Interviewer: How does an antibody grip a surface where acidic side chains, lysines and exposed backbone lie among a few hydrophobic groups? That is the problem at this site on the 10 kDa chaperonin.

The target sequence is: MKAVNHYVVVDKIKEAEKKVGGLLITESTDTENRYLKGKVISVGNLVEGVEVGDVVNYDKHAGHGITHKDKFYFVIRVGDIVLVD

The starting antibody Fv is: VH: EVQLQESGPSLVKPSQTLSLTCSVTGDSRTNTRTSWIRKFPGNKLEYMGYIRSLDMIYYHPSLKSRISITRDTSKNQYYLQLNSVTTEDTATYYCARGALEYWGQGTSVTVSS VL: DIVLTQSPATLSVTPGDSVSLSCRASQSVGRYLHWYQQKSHESPRLLIKYSDELMSGIPSRFSGSGSGTDFTLSINSVETEDFGMYFCQQDLNNLPTFGGGTKLEIK

Structure prediction before any mutation:
């Protein structure tokens, strides 16, 4: 699977569980966390500054999911990436 | 075909600086990271660090005070400097490209008086 | 940081045997676990990426499985060319680490 142009394929990294006051906090309950972490699987031919293997922080409202060979990924544009760890 | 080749001295005296060159052919991309890895006697592998696009670098914390990774993109060459070496730096040194898909042949470096 | 423990350290087999090599991570690495082969006097060669994705040109007798902390490399009917060192490697974050290796040797 190969991204084209300015697209980037990411595998979302599940955030570690948090406890606040004895309650379990997950991604689904953390409405203030606007950005997600993802492992970069493929980069388009016009992408600069992001490489396969990077851990990136991207806008959680960006892009769409895709399933390839029974594995789920997100396809986003490089402009939706704000940080490379 | 992507090929990497390490070059440099095979013998370095303690307290000196080890300098190695990685020459890359068959891949002129500057947006692909190049890493340095070493293999100690006894087959232990250690990831030393990388340089990538925009000259962004990462160094293994145990080496951070004495390592330097640089590049010359016009020559497609990548450089490792390791200062103040000791006998514990005796190893085979490799460069590798991308997510460690392509490796050089390795160069054996002995640190000894 | 993330420690990878490979077992056994040495595995002595006869060509034709089927074997499994273990790699265990000190914390979850998801599926970001890769397997390398290194024969005597050669550089490492990537066999399997992302736990179970066989690299192009690698014989189908090699396979990988696992996720999280427990991973296995399997070789179905070992051939004489397969003897050498096998390393697992994780790259979940910016500090890739390697396992200590398993030596596959002829009995």
């Amino acid at each position: 699977m190969k991204a084209v142009n300015h697209y980037v394929v990411v595998d979302k990294i599940k955030e570690a569980e948090k406890k606040v006051g004895g309650l379990l906090i997950t991604e689904s309950t953390d409405t203030e966390n606007r950005y997600l972490k993802g492992k970069v699987i493929s980069v388009g031919n016009l992408v600069e500054g992001v490489e396969v293997g990077d851990v990136v922080n991207y806008d959680k409202h960006a892009g769409h999911g895709i399933t390839h060979k029974d594995k789920f990924y997100f396809v986003i544009r490089v402009g939706d990436i704000v940080l490379v760890d | 075909e992507v090929q990497l080749q390490e070059s440099g001295p095979s013998l370095v005296k303690p307290s000196q600086t080890l300098s190695l060159t990685c020459s890359v052919t068959g891949d002129s991309r500057t947006n692909t990271r190049t890493s340095w890895i070493r293999k100690f006697p006894g087959n232990k592998l250690e990831y030393m660090g990388y340089i990538r696009s925009l000259d962004m670098i990462y160094y293994h914390p145990s080496l951070k005070s004495r390592i330097s990774i640089t590049r010359d993109t016009s020559k497609n060459q990548y450089y490792l400097q390791l200062n103040s070496v000791t006998t514990e730096d005796t190893a085979t040194y490799y460069c590798a490209r991308g997510a460690l898909e392509y490796w050089g042949q390795g160069t054996s470096v002995t640190v000894s008086s | 940081d993330i420690v990878l423990t490979q077992s056994p350290a040495t595995l002595s087999v006869t060509p034709g045997d089927s074997v499994s090599l273990s790699c265990r991570a000190s914390q979850s690495v998801g599926r970001y676990l890769h397997w390398y082969q290194q024969k005597s006097h050669e550089s490492p060669r990537l066999l399997i990426k992302y736990s179970d994705e066989l690299m192009s040109g690698i014989p189908s007798r090699f396979s990988g499985s696992g996720s999280g902390t427990d991973f296995t490399l399997s070789i179905n009917s070992v051939e004489t060319e397969d003897f050498g060192m096998y390393f697992c490697q994780q790259d979940l974050n910016n500090l890739p680490t390697f396992g200590g290796g398993t030596k596959l040797e002829i009995k």

Designer: Each buried charge or polar group needs a partner to replace the water it loses. The structures and binding effects here all come from computation rather than measurement. HC and LC mark the antibody's heavy and light chains, numbered sequentially along each.

At the start, HC Arg33 and Arg52 form salt bridges with target Glu51 and Asp54. The light chain meets target Asp11, Lys39, Ile41 and Lys71. Each step is compared with the parent, the best design so far.

Interviewer: What does LC E53D do in CDR-L2?

Designer: It is predicted to bind about as well, so the parent stays. LC Glu53 forms a salt bridge with target Lys71, while the shorter aspartate finds no lasting contact. That bridge seems dispensable, perhaps because LC Asp52 also pairs with Lys71.

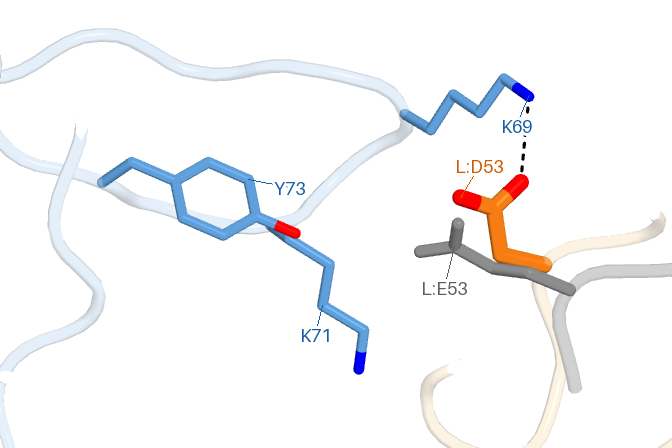
LC E53D near target Lys69, Lys71 and Tyr73, with the old side chain gray, the new one orange and target residues blue. In every panel, a dashed line is a polar contact in that particular model; only those that persist from model to model count as bonds in the text.

Interviewer: And HC T32K and R33F with LC R31W?

Designer: That variant is far less likely to bind, by the model, and is dropped. It has no reliable placement on the target. HC Thr32 only grazes target Glu51, but HC Arg33 pairs with Glu51 and Asp54, and LC Arg31 with target Asp11. Aromatic rings cannot replace those salt bridges, though no single substitution can be blamed.

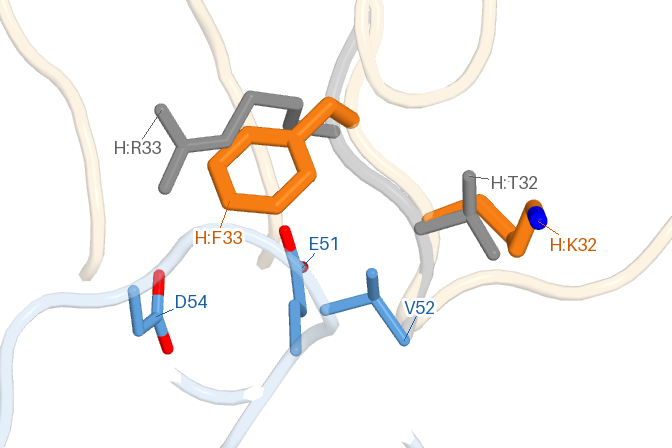
HC R33F and T32K, overlaid on the parent's pose, near target Glu51, Val52 and Asp54.

Interviewer: What about HC R52Y alone, in CDR-H2?

Designer: The calculation strongly disfavors it, and no dependable pose emerges. In the parent, which stays, HC Arg52 hydrogen-bonds to the target Gly49 backbone, lies against Glu51 and forms salt bridges with Glu51 and Asp54. Tyrosine lacks both the charge and the guanidinium group's spread of hydrogen-bond donors. As the only substitution, it points to this arginine as an anchor.

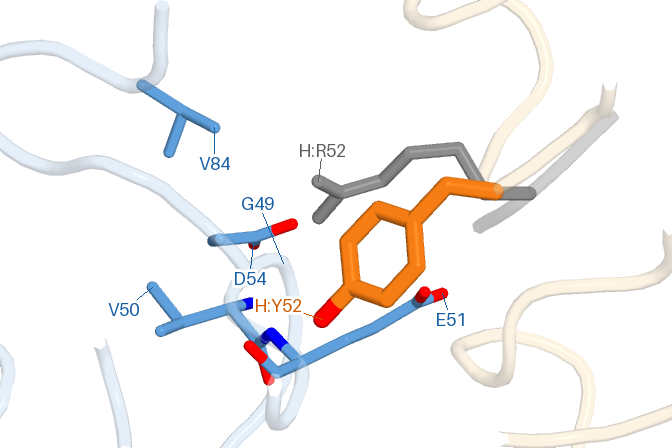
HC R52Y, overlaid on the parent's pose, near target Gly49, Glu51 and Asp54.

Interviewer: Suppose HC R33P comes with LC D91N and L92F.

Designer: Expect a much weaker binder, with no settled pose, so it is set aside. Proline removes the charge HC Arg33 offers target Glu51 and Asp54, and constrains a backbone that hydrogen-bonds to Glu51. In CDR-L3, Asp91 has a backbone hydrogen bond with target Lys39, and Leu92 brushes Lys39 and Val55. Losing the arginine is a plausible cause, but the effects are entangled.

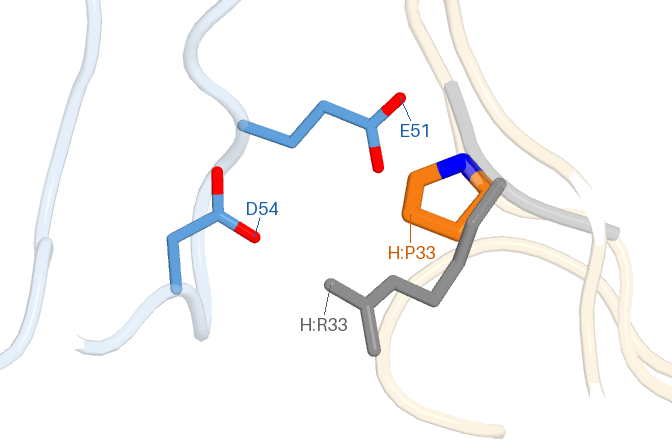
HC R33P, overlaid on the parent's pose, near target Glu51 and Asp54.

Interviewer: How do HC T32L and R52H fare with LC D52L?

Designer: They are predicted to bind far worse and are not kept. The model cannot place the variant with confidence. Histidine is shorter than HC Arg52 and mostly neutral, a poor match for target Glu51 and Asp54. Leucine at LC 52 also gives up the salt bridge with target Lys71, while HC Thr32 has little contact to lose.

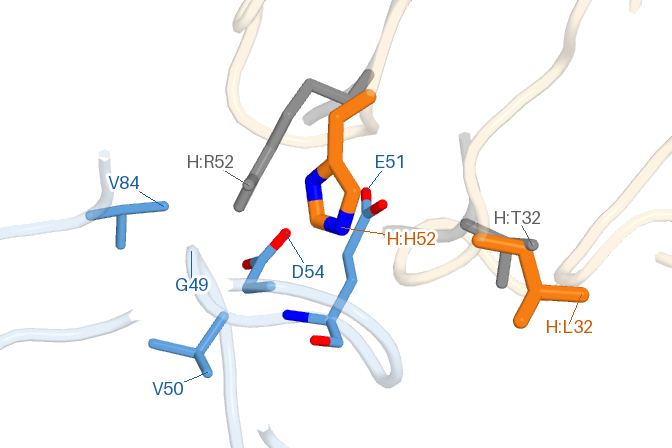
HC R52H and T32L, overlaid on the parent's pose, near target Gly49, Glu51 and Asp54.

Interviewer: What follows from HC S53P with LC R31H?

Designer: The pair is heavily disfavored by the calculation and is discarded, with no trustworthy pose. HC Ser53 makes a backbone hydrogen bond with target Glu51, which proline, lacking an amide hydrogen, could disrupt. LC Arg31 pairs with target Asp11 and rests against Lys71 despite their like charges. Histidine probably cannot reproduce that reach and charge. Either change could be responsible.

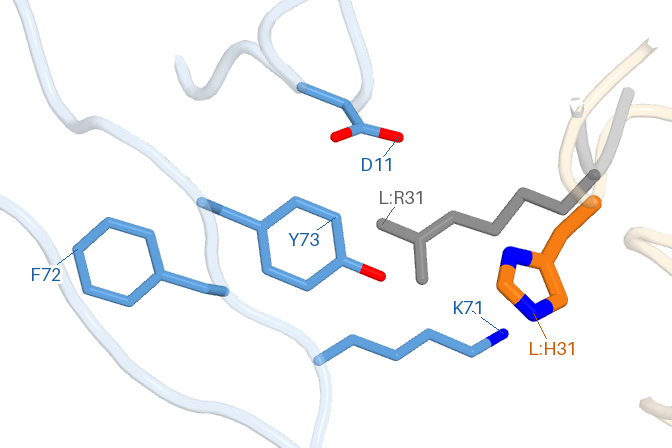
LC R31H near target Asp11, Lys71, Phe72 and Tyr73.

Interviewer: Next is HC R52T with LC L92W and N93W.

Designer: By the model, binding becomes much less likely, and the parent stands. No convincing pose remains. Threonine is too short and uncharged to take over from HC Arg52 at the target's acidic loop. LC Leu92 and Asn93 only skim target Lys39 and Val55, and whether tryptophans would fit there stays unknown.

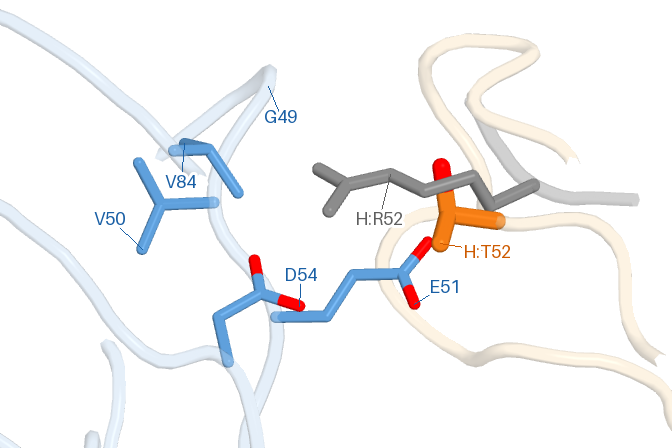
HC R52T, overlaid on the parent's pose, near target Gly49, Glu51 and Asp54.

Interviewer: And LC L92I by itself?

Designer: The calculation has no real preference, so leucine stays. Both isomers make only glancing contact with target Lys39 and Val55, which may be why branching matters little. LC Arg31 picks up a hydrogen bond to target Tyr73 without shifting the outcome.

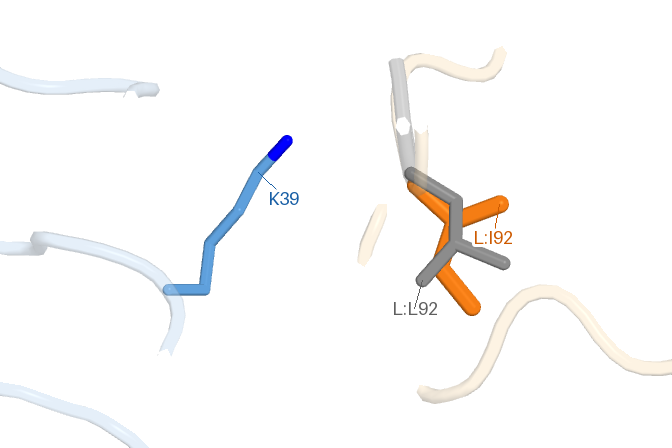
LC L92I beside target Lys39.

Interviewer: What happens with LC G30Q, Y32M and Y50W?

Designer: This is expected to be a stronger binder, and it becomes the parent. In CDR-L1, Gly30 has no stable contact, whereas glutamine reaches the backbone of target Lys12 and Lys14 with hydrogen bonds. LC Met32 gives up tyrosine's hydrogen bond to target Asp11, but keeps the packing against Asp11 and Lys39 and adds Ile13. In CDR-L2, Trp50 covers target Lys39 as well as the Ile41 that tyrosine touches.

Elsewhere, LC Arg31 gains a hydrogen bond to the target Phe72 backbone, and HC Arg33 loses its salt bridge with Glu51. Broader packing, including against lysine's hydrocarbon stem, and new backbone bonds probably outweigh the losses. The credit belongs to the set.

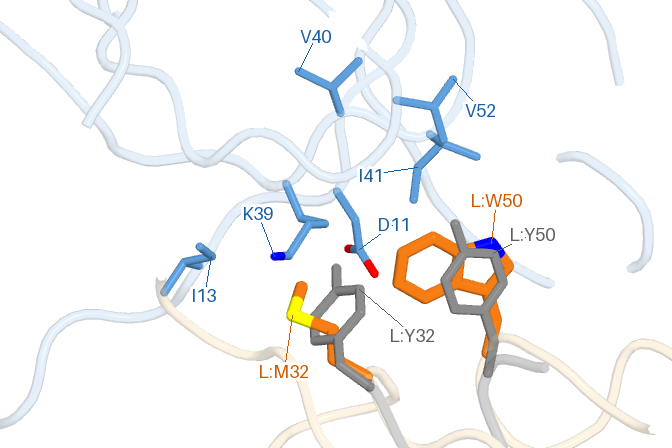
LC Y32M and Y50W near target Asp11, Ile13, Lys39 and Ile41.

Interviewer: On that parent, what about HC A99N with LC M55E?

Designer: The calculation favors the pair, and both carry forward. In CDR-H3, Ala99 makes no lasting contact, while the longer asparagine just reaches target Val52 and Gly53. LC 55 has no persistent contact as either methionine or glutamate. So little new contact hardly explains the gain.

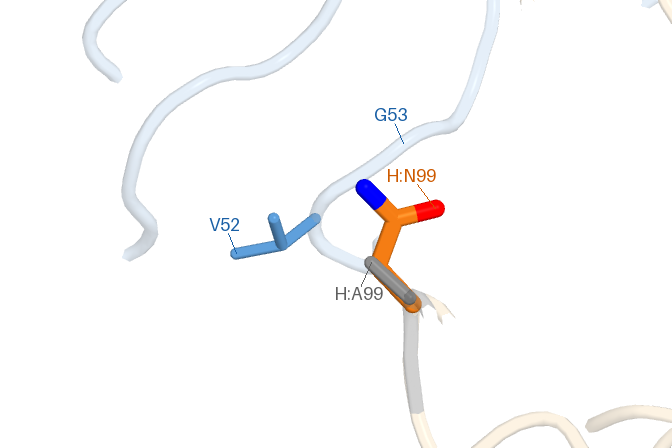
HC A99N near target Val52 and Gly53.

Interviewer: Consider HC R52K with LC R31K and L92S.

Designer: That combination is predicted to bind much worse and is dropped. Its pose is uncertain even though the charges are preserved. Lysine's compact ammonium group may be unable to span what arginine does: target Gly49, Glu51 and Asp54 for HC Arg52, and Asp11 and the Phe72 backbone for LC Arg31. Serine also removes LC Leu92's light touch on target Ile13, Lys39 and Val55, so the cause is not isolated.

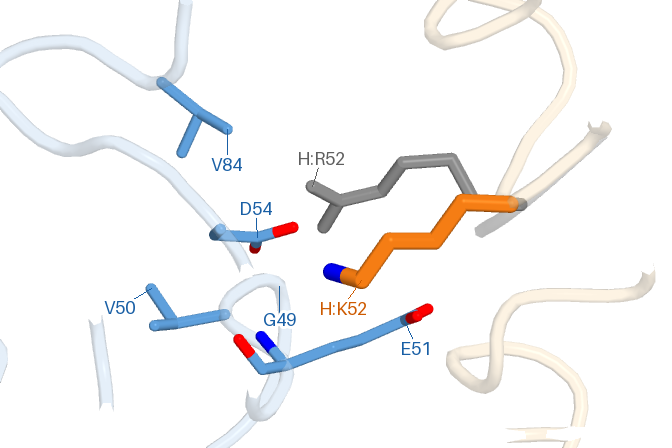
HC R52K, overlaid on the parent's pose, near target Gly49, Glu51 and Asp54.

Interviewer: What of LC Q30D with D91Q?

Designer: A far weaker binder is expected, and the parent is retained. The variant has no reliable pose. Aspartate is shorter than LC Gln30 and has no side-chain donor, so it may lose the bonds to the backbone of target Lys12 and Lys14. In this parent LC Asp91 also forms a salt bridge with target Lys39, which neutral glutamine cannot make.

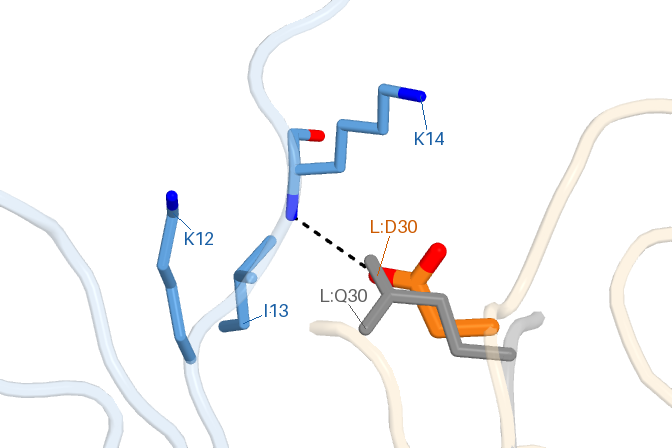
LC Q30D near target Lys12, Ile13 and Lys14.

Interviewer: And HC R52W with LC W50D?

Designer: The model makes this much less likely to bind, so neither is kept. It finds no credible placement. Tryptophan offers target Glu51 and Asp54 bulk without a countercharge. Aspartate at LC 50 removes the ring covering target Lys39 and Ile41, and puts a charge beside a hydrophobic side chain. Both changes plausibly hurt.

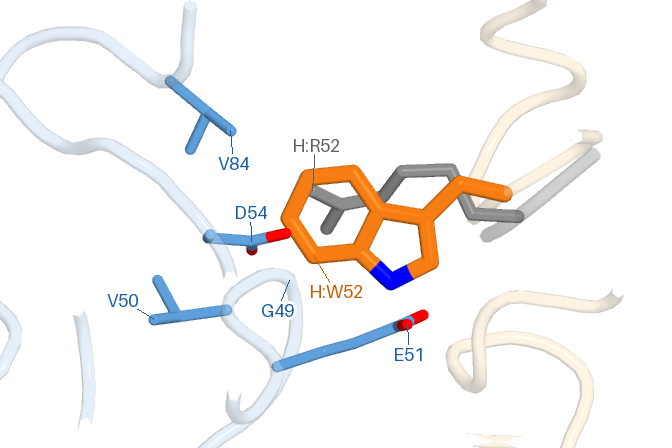
HC R52W, overlaid on the parent's pose, near target Gly49, Glu51 and Asp54.

Interviewer: What does HC I57T do in CDR-H2?

Designer: Predicted binding is essentially unchanged, and isoleucine stays. Neither side chain holds a contact with the target, which fits that indifference. HC Ser53 regains a backbone hydrogen bond with target Glu51, to no evident benefit.

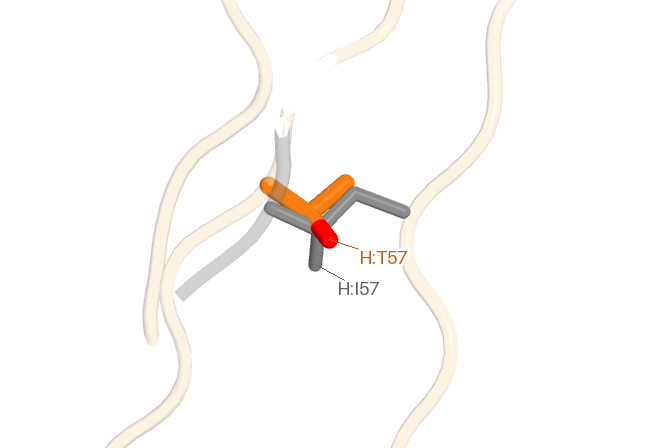
HC I57T, with no target residue close enough to be drawn.

Interviewer: And HC Y50K, in the same loop?

Designer: It is predicted to bind better and becomes the parent. The tyrosine only grazes target Asp85, and lysine has no stable contact. HC Arg33 gains a hydrogen bond to the target Val52 backbone, while HC Arg52 stops packing against Glu51. Extra positive charge near an acidic patch may help, or the neighbors may settle differently, but no direct contact explains it.

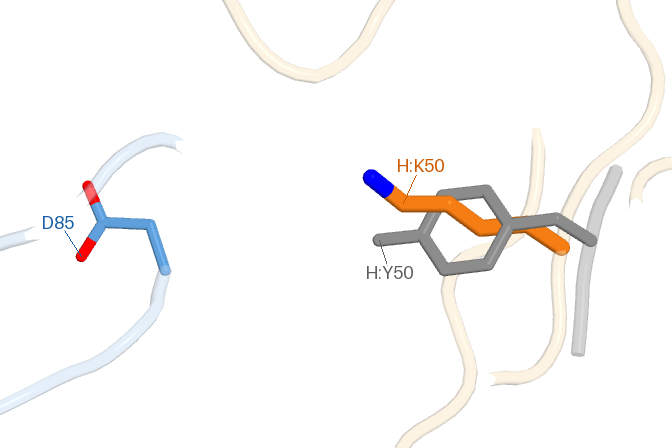
HC Y50K near target Asp85.

Interviewer: How does LC R31S with W50Q compare?

Designer: It is disfavored by the calculation and is not adopted. Serine only brushes target Asp11 and Lys71, losing LC Arg31's salt bridge, packing and bond to the Phe72 backbone. LC Gln50 still packs against target Ile41 and adds a backbone hydrogen bond with Lys71, but no longer covers Lys39. LC Asp91 now packs against Lys39, apparently too little to compensate.

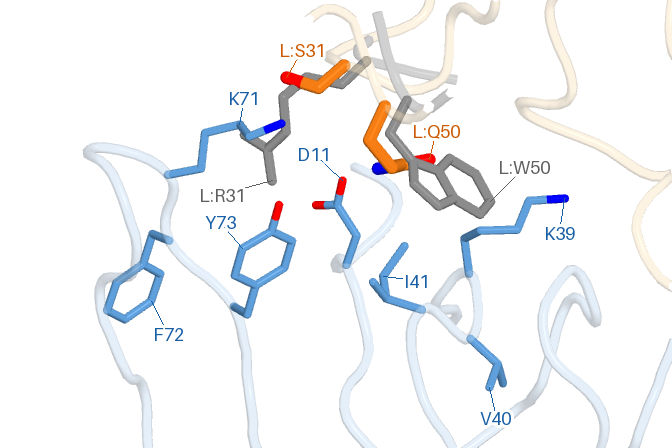
LC W50Q and R31S near target Asp11, Lys39, Ile41, Lys71 and Phe72.

Interviewer: What about HC R52K with LC D91P and N93W?

Designer: This is expected to be a much weaker binder, and the parent stays. No pose is dependable. Lysine again may fail to reproduce HC Arg52's bonds to target Gly49, Glu51 and Asp54. Proline removes LC Asp91's charge beside target Lys39 and may distort their backbone hydrogen bond, while tryptophan adds bulk where LC Asn93 has only marginal contact. Lysine is never tried alone, so its share is uncertain.

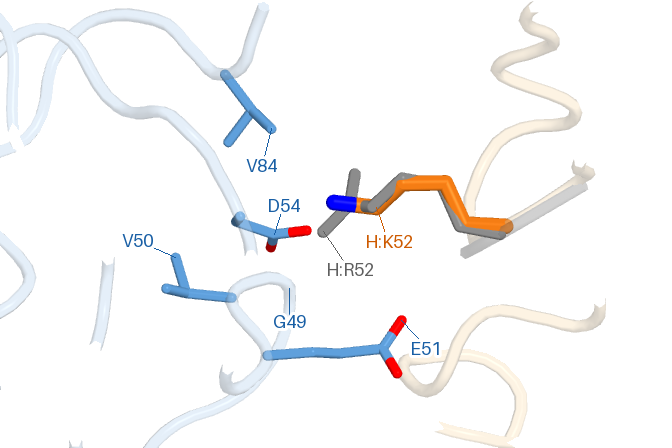
HC R52K, overlaid on the parent's pose, near target Gly49, Glu51 and Asp54.

Interviewer: Which design comes out best overall?

Designer: The one carrying HC Y50K and A99N with LC G30Q, Y32M, Y50W and M55E. It is predicted to bind far better than the start, with a confidently modelled interface.

Its sequence is: VH: EVQLQESGPSLVKPSQTLSLTCSVTGDSRTNTRTSWIRKFPGNKLEYMGKIRSLDMIYYHPSLKSRISITRDTSKNQYYLQLNSVTTEDTATYYCARGNLEYWGQGTSVTVSS VL: DIVLTQSPATLSVTPGDSVSLSCRASQSVQRMLHWYQQKSHESPRLLIKWSDELESGIPSRFSGSGSGTDFTLSINSVETEDFGMYFCQQDLNNLPTFGGGTKLEIK

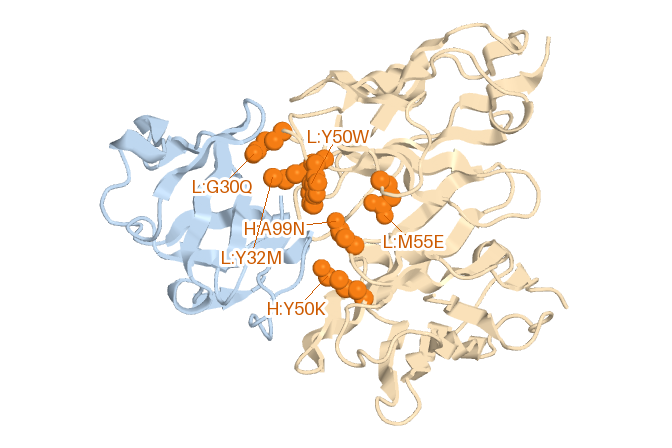
The whole final complex, with the target pale blue, the binder pale orange and side chains that differ from the start as orange spheres.

Interviewer: So what does this target want from a binder?

Designer: The predictions favor arginines facing its acidic groups: HC Arg52 at target Glu51 and Asp54, HC Arg33 at Asp54, and LC Arg31 at Asp11. Each also bonds to target backbone. The evidence is clearest for HC Arg52, the only one replaced alone. Target Lys39 and Lys71 are met by the carboxylates of LC Asp91 and Asp52.

Around those charges, the favored design packs flexible LC Met32 and broad LC Trp50 over target Ile13, Lys39 and Ile41, and HC Asn99 against Val52. The amides of LC Gln30 and Asn94 reach backbone at target Lys12, Lys14 and Asp85. Lysine is preferred to tyrosine at HC 50, for unclear reasons.

The calculations argue against replacing those arginines, even with lysine, removing the charge at LC 91, shrinking LC Trp50, or putting proline where the backbone hydrogen-bonds, though most of these warnings come from combined substitutions. LC 53, LC 92 and HC 57 tolerate the modest changes tried alone, with no predicted gain.